The target was a peptidoglycan DD-metalloendopeptidase family protein from Buchnera aphidicola, with this sequence: MKFFYNYSIKNDGIEISGTQGQSIFASSKGKVVYIGDIFKIYGKLIIIKHDNNYLSIYGFNKNIFVKLNDQVYENQKISTMGYSNNNLAKLYFEIRFQGNPINLLNLFPNIRLKKY

The starting design was a 94-residue minibinder: DESIEEALEEARKAFSALASLIYNLDEEPTEESLKRIERRVRRKFLRKLKRKGYKSIKDEEEIEDPEEEIDLGAITVYYKDGTPYIQVDRDLDD

Predicted complex (target, then binder):
Amino acid sequence: MKFFYNYSIKNDGIEISGTQGQSIFASSKGKVVYIGDIFKIYGKLIIIKHDNNYLSIYGFNKNIFVKLNDQVYENQKISTMGYSNNNLAKLYFEIRFQGNPINLLNLFPNIRLKKY
Amino acid sequence: DESIEEALEEARKAFSALASLIYNLDEEPTEESLKRIERRVRRKFLRKLKRKGYKSIKDEEEIEDPEEEIDLGAITVYYKDGTPYIQVDRDLDD
Repeated sequence: MKFFYNYSIKNDGIEISGTQGQSIFASSKGKVVYIGDIFKIYGKLIIIKHDNNYLSIYGFNKNIFVKLNDQVYENQKISTMGYSNNNLAKLYFEIRFQGNPINLLNLFPNIRLKKY
Repeated sequence: DESIEEALEEARKAFSALASLIYNLDEEPTEESLKRIERRVRRKFLRKLKRKGYKSIKDEEEIEDPEEEIDLGAITVYYKDGTPYIQVDRDLDD
């Protein structure tokens, strides 16, 4: 997994480079609680709620295969990768605990960081 | 120091507020309840920028030759001659 932007002060998540149309999978089982694009800063977004404590957030989606209130399983295909606002194929990914973003670099061994 | 970077940071903060409101929903979300949350978040975002000195323009007006422009969906931010402007789709406040 590559980082094109710093995990920097201004982003609460990470950006993962890839290829447009690449499959995007749910990080864990949960329920889809939002599909939308408020302010367009992360393109089309999916938010999934897990176990009442966690949200996972997926941005820059091209095609979305899930609907509001769908139940998803870990590694279920939910979308395909689209382009960021600067025309790079990438996924925006963020995790929140109890509504607050968490630093994914601190959780780095257990997050989809298999190949850089 | 550009208005565009300030507006993007405020949009990022507004997104964070949206995520928190969704996390705290008591009931299953509906399209209607999510649209209400989005409207609430957009209105707070607009109030914040107006307090920072951004000038409102009507949706039928245009800023000619802006130095910078960002499209935030129902809201567009322009920068012209040292002045930041916001333009809002008429439907946002319905």

The site combined strands bearing target Val33, Tyr34, Leu45, Leu55 and Ile57 with a largely hydrophobic loop running from Ile38 to Tyr42. The target's Lys31, Lys40 and Arg96 added positive charge. The binder met this surface with its first two helices, the loop between them, and a segment around its own Asp71. All structures and binding effects described here were computed, and none was measured. Each variant was made by editing the incumbent, the best binder up to that point.

Variant 1 carried L8I and R42L. Binder Leu8 had grazed target Ile41, and Arg42, in helix 2, had rested on target Phe39. Predicted binding was about the same, so the starting design remained the incumbent. Ile8 was just as peripheral as its predecessor, while Leu42 lay against target Ile38, apparently trading one hydrophobic neighbor for another.

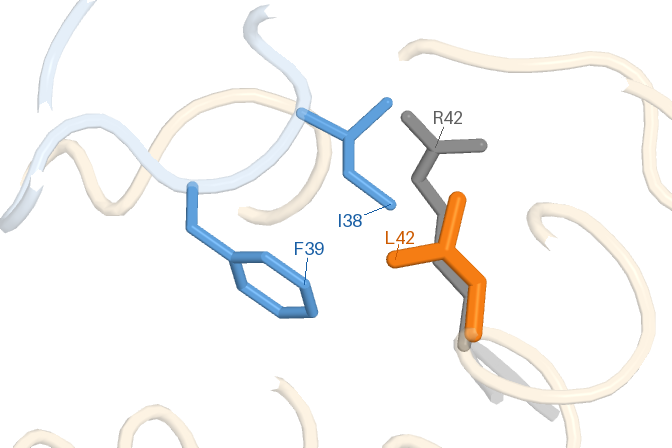
R42L is shown beside target Ile38 and Phe39, with the old side chain gray, the new one orange and the target's residues blue. These views use one predicted model apiece and draw its polar contacts as dashes; some don't hold up in repeat predictions, and the text doesn't count them.

Variant 2 combined Y23E, T30Y and L72I. Binder Tyr23, in helix 1, had nestled among target Lys49, Asn53, Leu55, Gln98 and Gly99 and hydrogen-bonded to the backbone of Asn52. Binder Thr30 had brushed target Leu68, and Leu72 had leaned on target Phe39. The predicted loss was large. Glu23 bonded to the backbone of target Gly99 but gave up Lys49, Asn52 and Asn53. The other edits preserved their contacts, making the missing aromatic ring the likeliest cause.

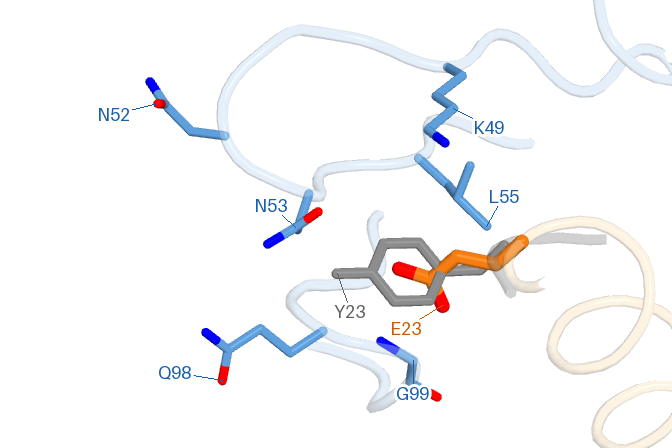
Y23E is shown among target Lys49, Asn52, Asn53, Leu55, Gln98 and Gly99.

Variant 3 introduced K13E, L18F and F45L. Binder Lys13 had made no lasting contact, Leu18 in helix 1 had touched target Tyr34 and Ile38, and Phe45 had touched target Phe39. The variant was level with the incumbent by the score and was set aside. Phe18 and Leu45 kept the same partners, suggesting some tolerance for hydrophobic side chains of different sizes.

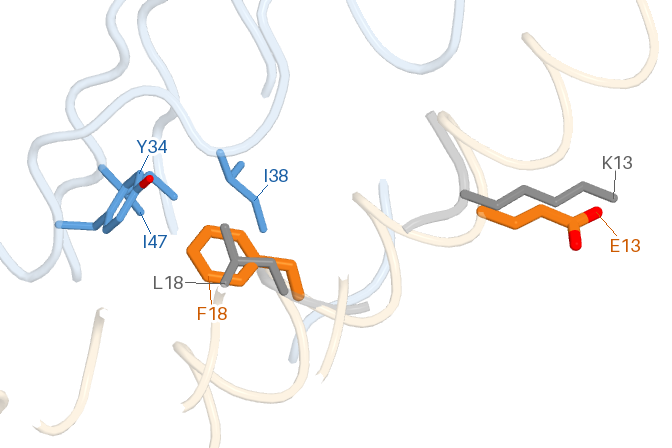
L18F and K13E are shown with target Tyr34, Ile38 and Ile47.

Variant 4 made the edits F15L, L18A and P29A. Binder Phe15 had sat against target Tyr42, Leu45 and Ile57, Leu18 against target Tyr34 and Ile38, and Pro29 against target Val33 and Leu68. It was predicted to bind worse. Leu15 fell short of target Ile57, Ala18 only skimmed target Ile38, and Ala29 kept just a backbone hydrogen bond to target Asn69. Each edit removed nonpolar contact, so all may have contributed.

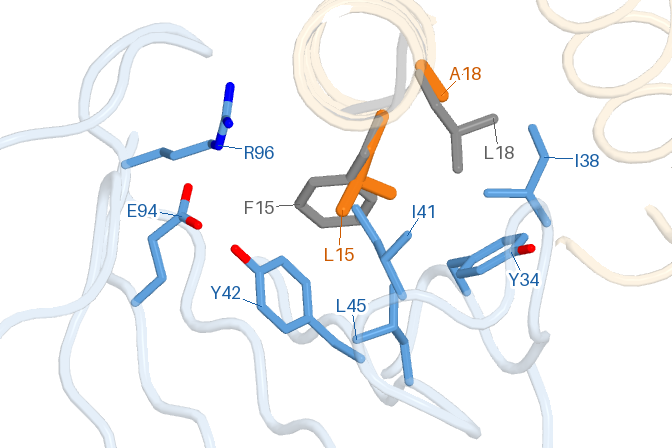
F15L and L18A are shown with target residues including Tyr34, Ile38, Tyr42 and Leu45.

Variant 5 joined L18F to L21E and P84A. Of the old binder residues, only Leu18 had steadily engaged the target, at Tyr34 and Ile38. Predicted binding was essentially unchanged, and the incumbent stayed. Phe18 kept those partners, while binder Phe15 gained target Ile38 and binder Ile22 lost target Tyr34, perhaps an even exchange.

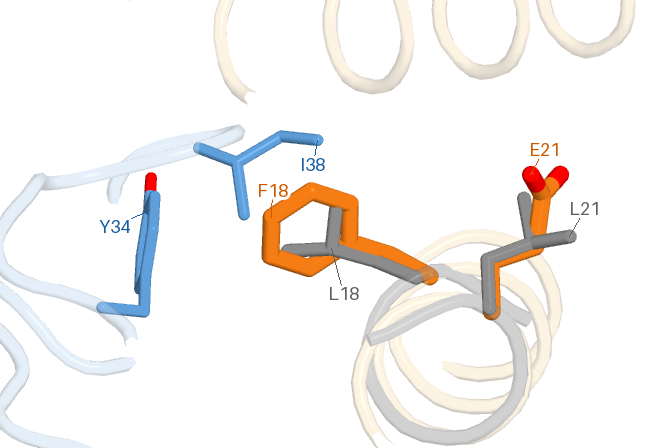
L18F and L21E are shown with target Tyr34 and Ile38.

Variant 6 combined L18F, R42F and I86A. Binder Leu18 had touched target Tyr34 and Ile38, Arg42 had touched target Phe39, and Ile86 had lacked a steady partner. It was predicted to bind better and became the incumbent, carrying all three edits forward. Phe18 now met target Tyr34 and Phe39, Phe42 spanned target Ile38 and Phe39, and binder Arg12 gained a hydrogen bond to target Asn11. Since earlier variants with L18F had brought no gain, a second ring against the hydrophobic loop was a plausible explanation, although no edit was isolated.

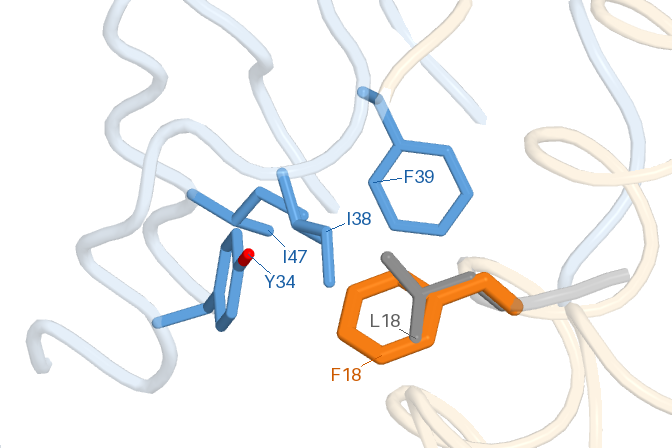
L18F is shown with target Tyr34, Ile38, Phe39 and Ile47.

Variant 7 carried F18L and F42Q. Both binder rings had contacted target Phe39, with Phe18 also on target Tyr34 and Phe42 on target Ile38. It was inferior by the score. Leu18 retained its partners, whereas Gln42 hydrogen-bonded to the backbone of target Ile38 and left Phe39. The polar bond apparently could not make up for the lost aromatic surface.

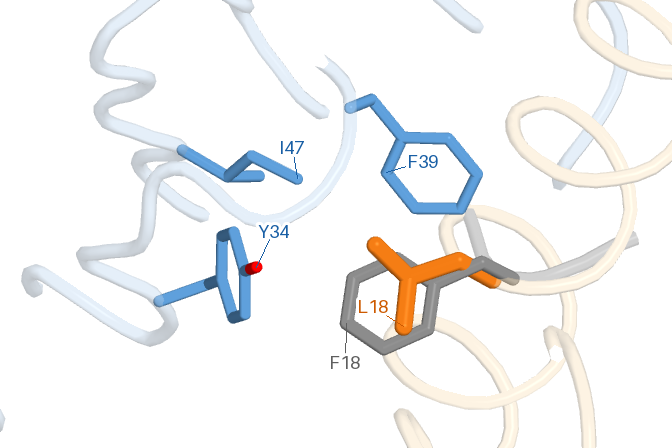
F18L is shown with target Tyr34, Phe39 and Ile47.

Variant 8 paired E28D with E31Q. Binder Glu28, in the loop between the helices, had formed a salt bridge with target Lys31 and touched Asn69, while binder Glu31 had grazed target Leu68. The result was a predicted loss. Both new residues kept their partners, and the salt bridge survived, so the contacts did not clearly explain it.

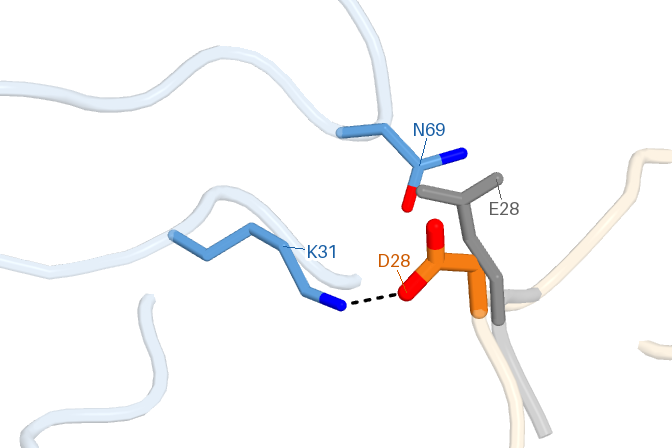
E28D is shown with target Lys31 and Asn69.

Variant 9 introduced S16A, E28D and F42R. Binder Ser16 had hydrogen-bonded to target Arg96, Glu28 had paired with target Lys31, and Phe42 had covered target Ile38 and Phe39. It was predicted to bind worse. Asp28 held the salt bridge, but Ala16 lacked the hydroxyl needed for its bond. Arg42 bonded to the backbone of target Asp37 and Ile38 and left Phe39, again suggesting that polar bonds were a poor substitute for the ring.

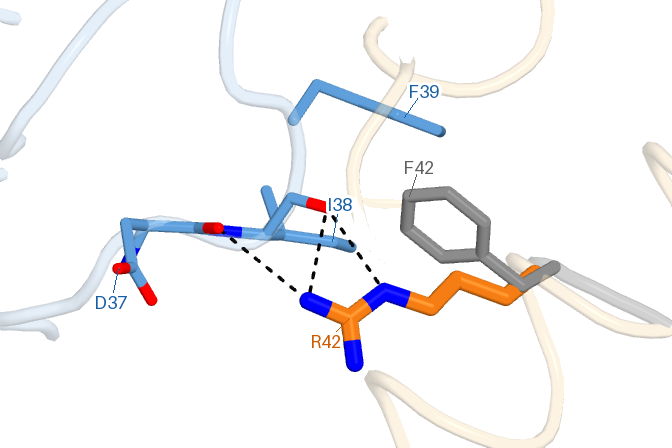
F42R is shown with target Asp37, Ile38 and Phe39.

Variant 10 comprised F15L, F18L and A74G. In the incumbent, Phe15 had been surrounded by target Phe39, Tyr42, Leu45, Ile47 and Ile57. Binder Phe18 had touched target Tyr34 and Phe39, and Ala74 had touched target Ile38. The variant was far inferior by the score. Leu15 kept only target Tyr42, Leu18 only target Tyr34, and Gly74 nothing steady. Binder Tyr23 also lost its original hydrogen bonds, so thinning the hydrophobic center may have unsettled helix 1.

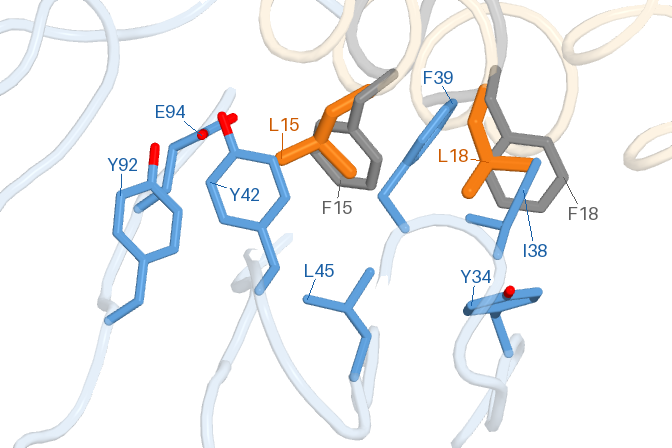
F15L and F18L are shown with target residues including Tyr34, Ile38, Phe39, Tyr42 and Leu45.

Variant 11 carried A19G and E31D. Binder Ala19 had rested on target Arg96, and Glu31 had lightly touched target Leu68. A predicted loss followed. Gly19 merely brushed target Leu55 and Arg96, and Asp31 stayed marginal. Glycine removes a methyl group and tends to destabilize helices, either of which could have mattered.

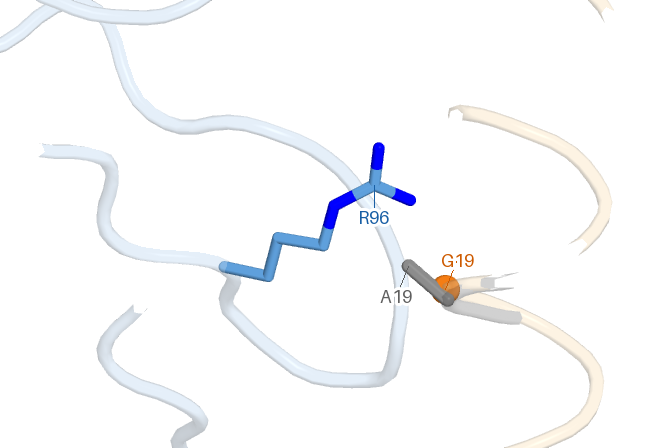
A19G is shown with target Arg96.

Variant 12 made the adjacent edits D71E and L72M, where the binder's second strand ran into a loop. Asp71 had only grazed target Lys40 in the incumbent, and Leu72 had skimmed target Ile38 through Ile41. It was predicted to bind far worse. Glu71 had no steady partner, Met72 brushed only target Ile41, and binder Ala74 lost target Ile38. Such light contacts hardly explained the size of the loss, though the segment's fit may have changed.

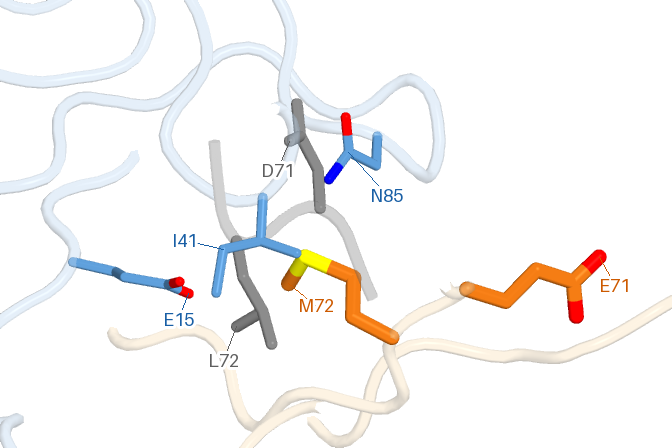
L72M and D71E are shown with target Glu15, Ile41 and Asn85, the old binder superimposed on the new pose.

Variant 13 combined A11F and E28L. Binder Ala11 had touched target Ile41, and Glu28 had made the salt bridge to target Lys31. There was no clear predicted change, and neither edit was kept. Phe11 reached target Phe39 as well as Ile41, and Leu28 still lay against target Lys31 and Asn69. Either the salt bridge was dispensable or the new ring offset its loss.

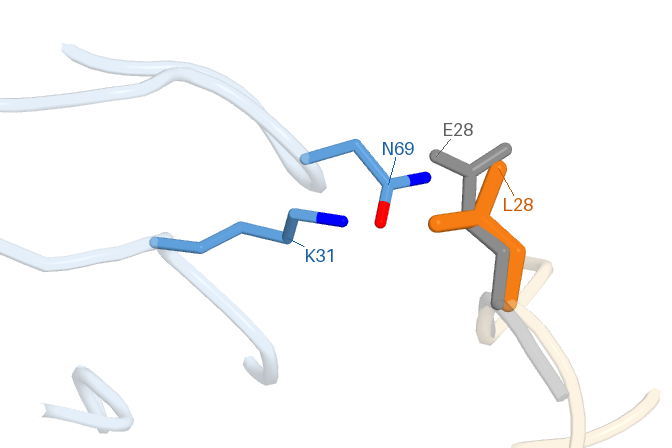
E28L is shown with target Lys31 and Asn69.

Variant 14 introduced A19I, E28Q and F42L. Binder Ala19 had contacted target Arg96, Glu28 had met target Lys31 and Asn69, and Phe42 had spanned target Ile38 and Phe39. By the score it was inferior. Ile19 added target Ile57, but Gln28 lost target Lys31 and Leu42 lost target Phe39. Those losses may have outweighed the addition, or the branched isoleucine may have fitted poorly.

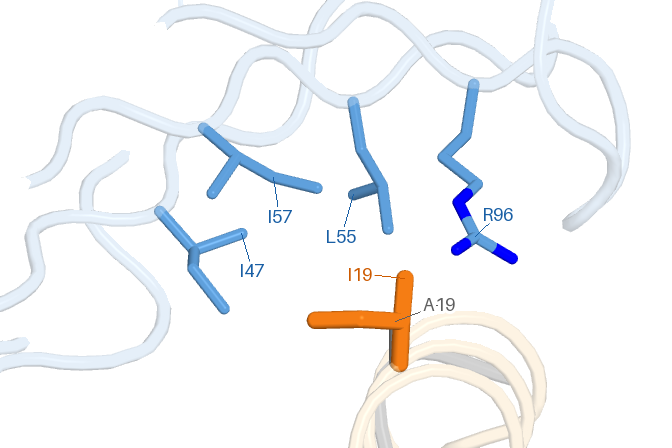
A19I is shown with target Ile47, Leu55, Ile57 and Arg96.

Variant 15 carried E28K, D71G and L72F. Binder Glu28 had paired with target Lys31, while Asp71 and Leu72 had rested lightly on the target loop around Lys40. This brought a large predicted loss. Lys28 kept only target Asn69, Gly71 grazed target Ile41, and Phe72 found no lasting contact. Placing a positive charge near one target lysine and removing a negative one near another probably hurt, although the changed loop residue could have shared responsibility.

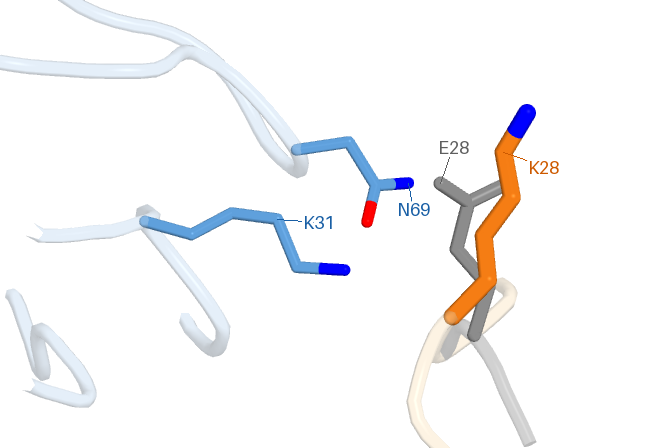
E28K is shown with target Lys31 and Asn69.

Variant 16 paired S16E with D71V. Binder Ser16 had hydrogen-bonded to target Arg96, and Asp71 had brushed target Lys40. Predicted binding was far worse. Glu16 scarcely reached target Arg96 and formed no salt bridge despite its complementary charge. Val71 lay against target Lys40 but offered it no charge. Either polar loss might have been responsible.

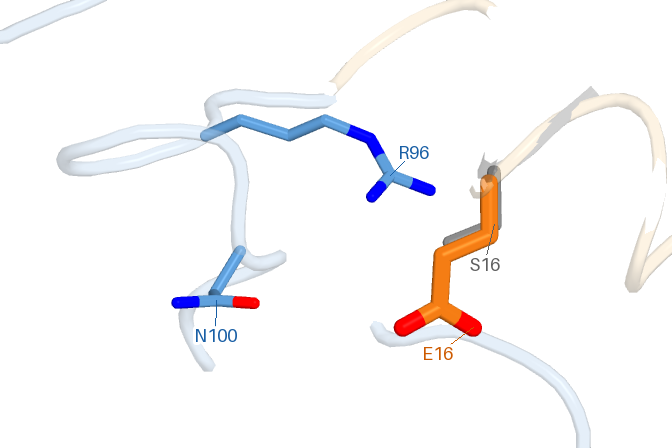
S16E is shown with target Arg96 and Asn100.

Variant 17 combined Y23W and E38L. Binder Tyr23 had occupied the patch around target Lys49 and Leu55, while Glu38, in helix 2, had hydrogen-bonded to target Tyr34 and touched Ile38. It was predicted to bind worse. Trp23 preserved most of tyrosine's interactions, whereas Leu38 left target Tyr34 and lay on Ile38 and Phe39. The lost hydrogen bond was a likely cause, though the larger ring could not be excluded.

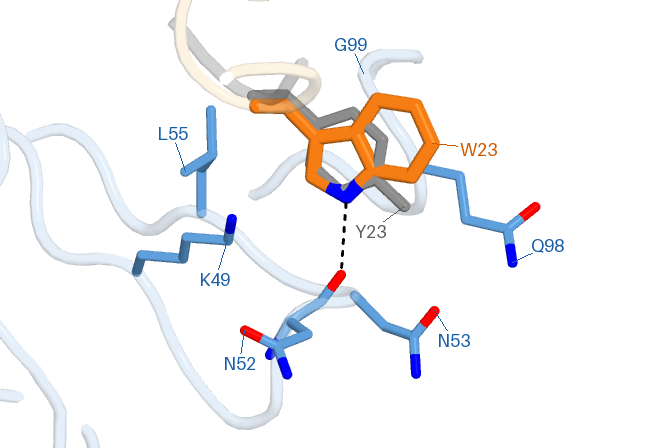
Y23W is shown among target Lys49, Asn52, Asn53, Leu55, Gln98 and Gly99.

Variant 18 comprised A11V, F18L and D71E. Binder Ala11 had touched target Ile41, Phe18 had bridged target Tyr34 and Phe39, and Asp71 had skimmed target Lys40. The predicted loss was large. The binder shifted on the target, and although Val11 reached target Phe39, binder Leu18 and Phe42 both lost it. Glu71 again had no partner. Every variant replacing Asp71 had fared far worse, which suggested a role beyond its slight contact, but none had changed it alone.

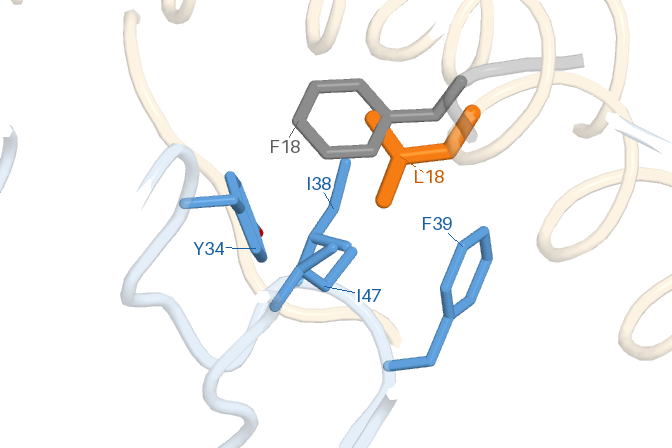
F18L is shown with target Tyr34, Ile38, Phe39 and Ile47.

Variant 19 carried D1S and A74L. Binder Asp1 had made no steady contact, and the loop residue Ala74 had touched target Ile38. The variant was superior by the score and became the incumbent. Ser1 remained unengaged, while Leu74 set a larger hydrophobic side chain against target Ile38. Fuller burial of that residue was the likely reason, although the edits were not separated.

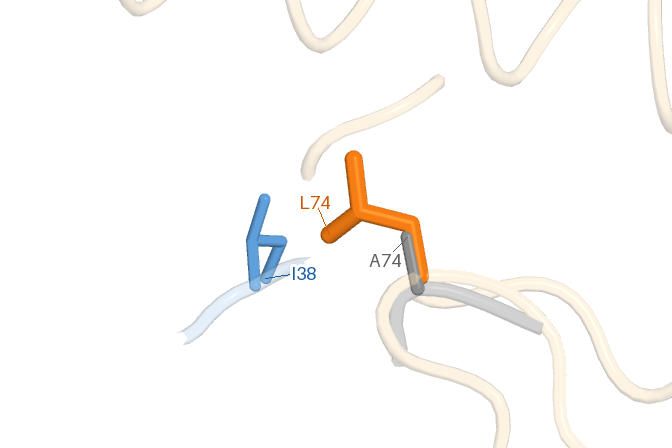
A74L is shown with target Ile38.

Variant 19 was the best design overall. With D1S, L18F, R42F, A74L and I86A, it was predicted to bind far better than the starting design, and its interface was modelled with confidence.

Its sequence was: SESIEEALEEARKAFSAFASLIYNLDEEPTEESLKRIERRVFRKFLRKLKRKGYKSIKDEEEIEDPEEEIDLGLITVYYKDGTPYAQVDRDLDD

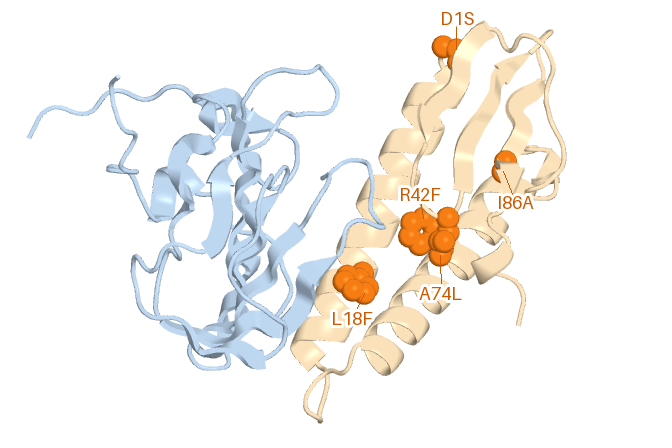
The whole final complex is shown with the target pale blue, the binder pale orange and the side chains that differ from the start as orange spheres.

The predictions favored a binder that surrounded target Ile38 and Phe39 with large hydrophobic side chains: Phe18 and Phe42 together, joined by Leu74. Along helix 1, they favored Phe15 in the hydrophobic patch around target Tyr42, Leu45 and Ile57, and Tyr23 to supply both a ring and a hydrogen bond near target Asn52 and Leu55. Opposite target Arg96, the small binder residues Ser16 and Ala19 were preferred. Around this center, the predictions favored keeping binder Pro29 on target Val33 and Leu68, binder Glu38 bonded to target Tyr34, and the binder's Asp71 and Leu72 beside target Lys40. Binder Glu28 suited target Lys31, although leucine was tolerated there alongside A11F.

The changes to avoid, all inferred from variants with several edits, were smaller side chains at binder positions 15 and 18, loss of the ring at 23 or 42, glycine at 19, a positive charge at 28, and replacement of Ser16 or Asp71. Keeping the charge was no guarantee, since variants with E28D or D71E were also predicted to bind worse.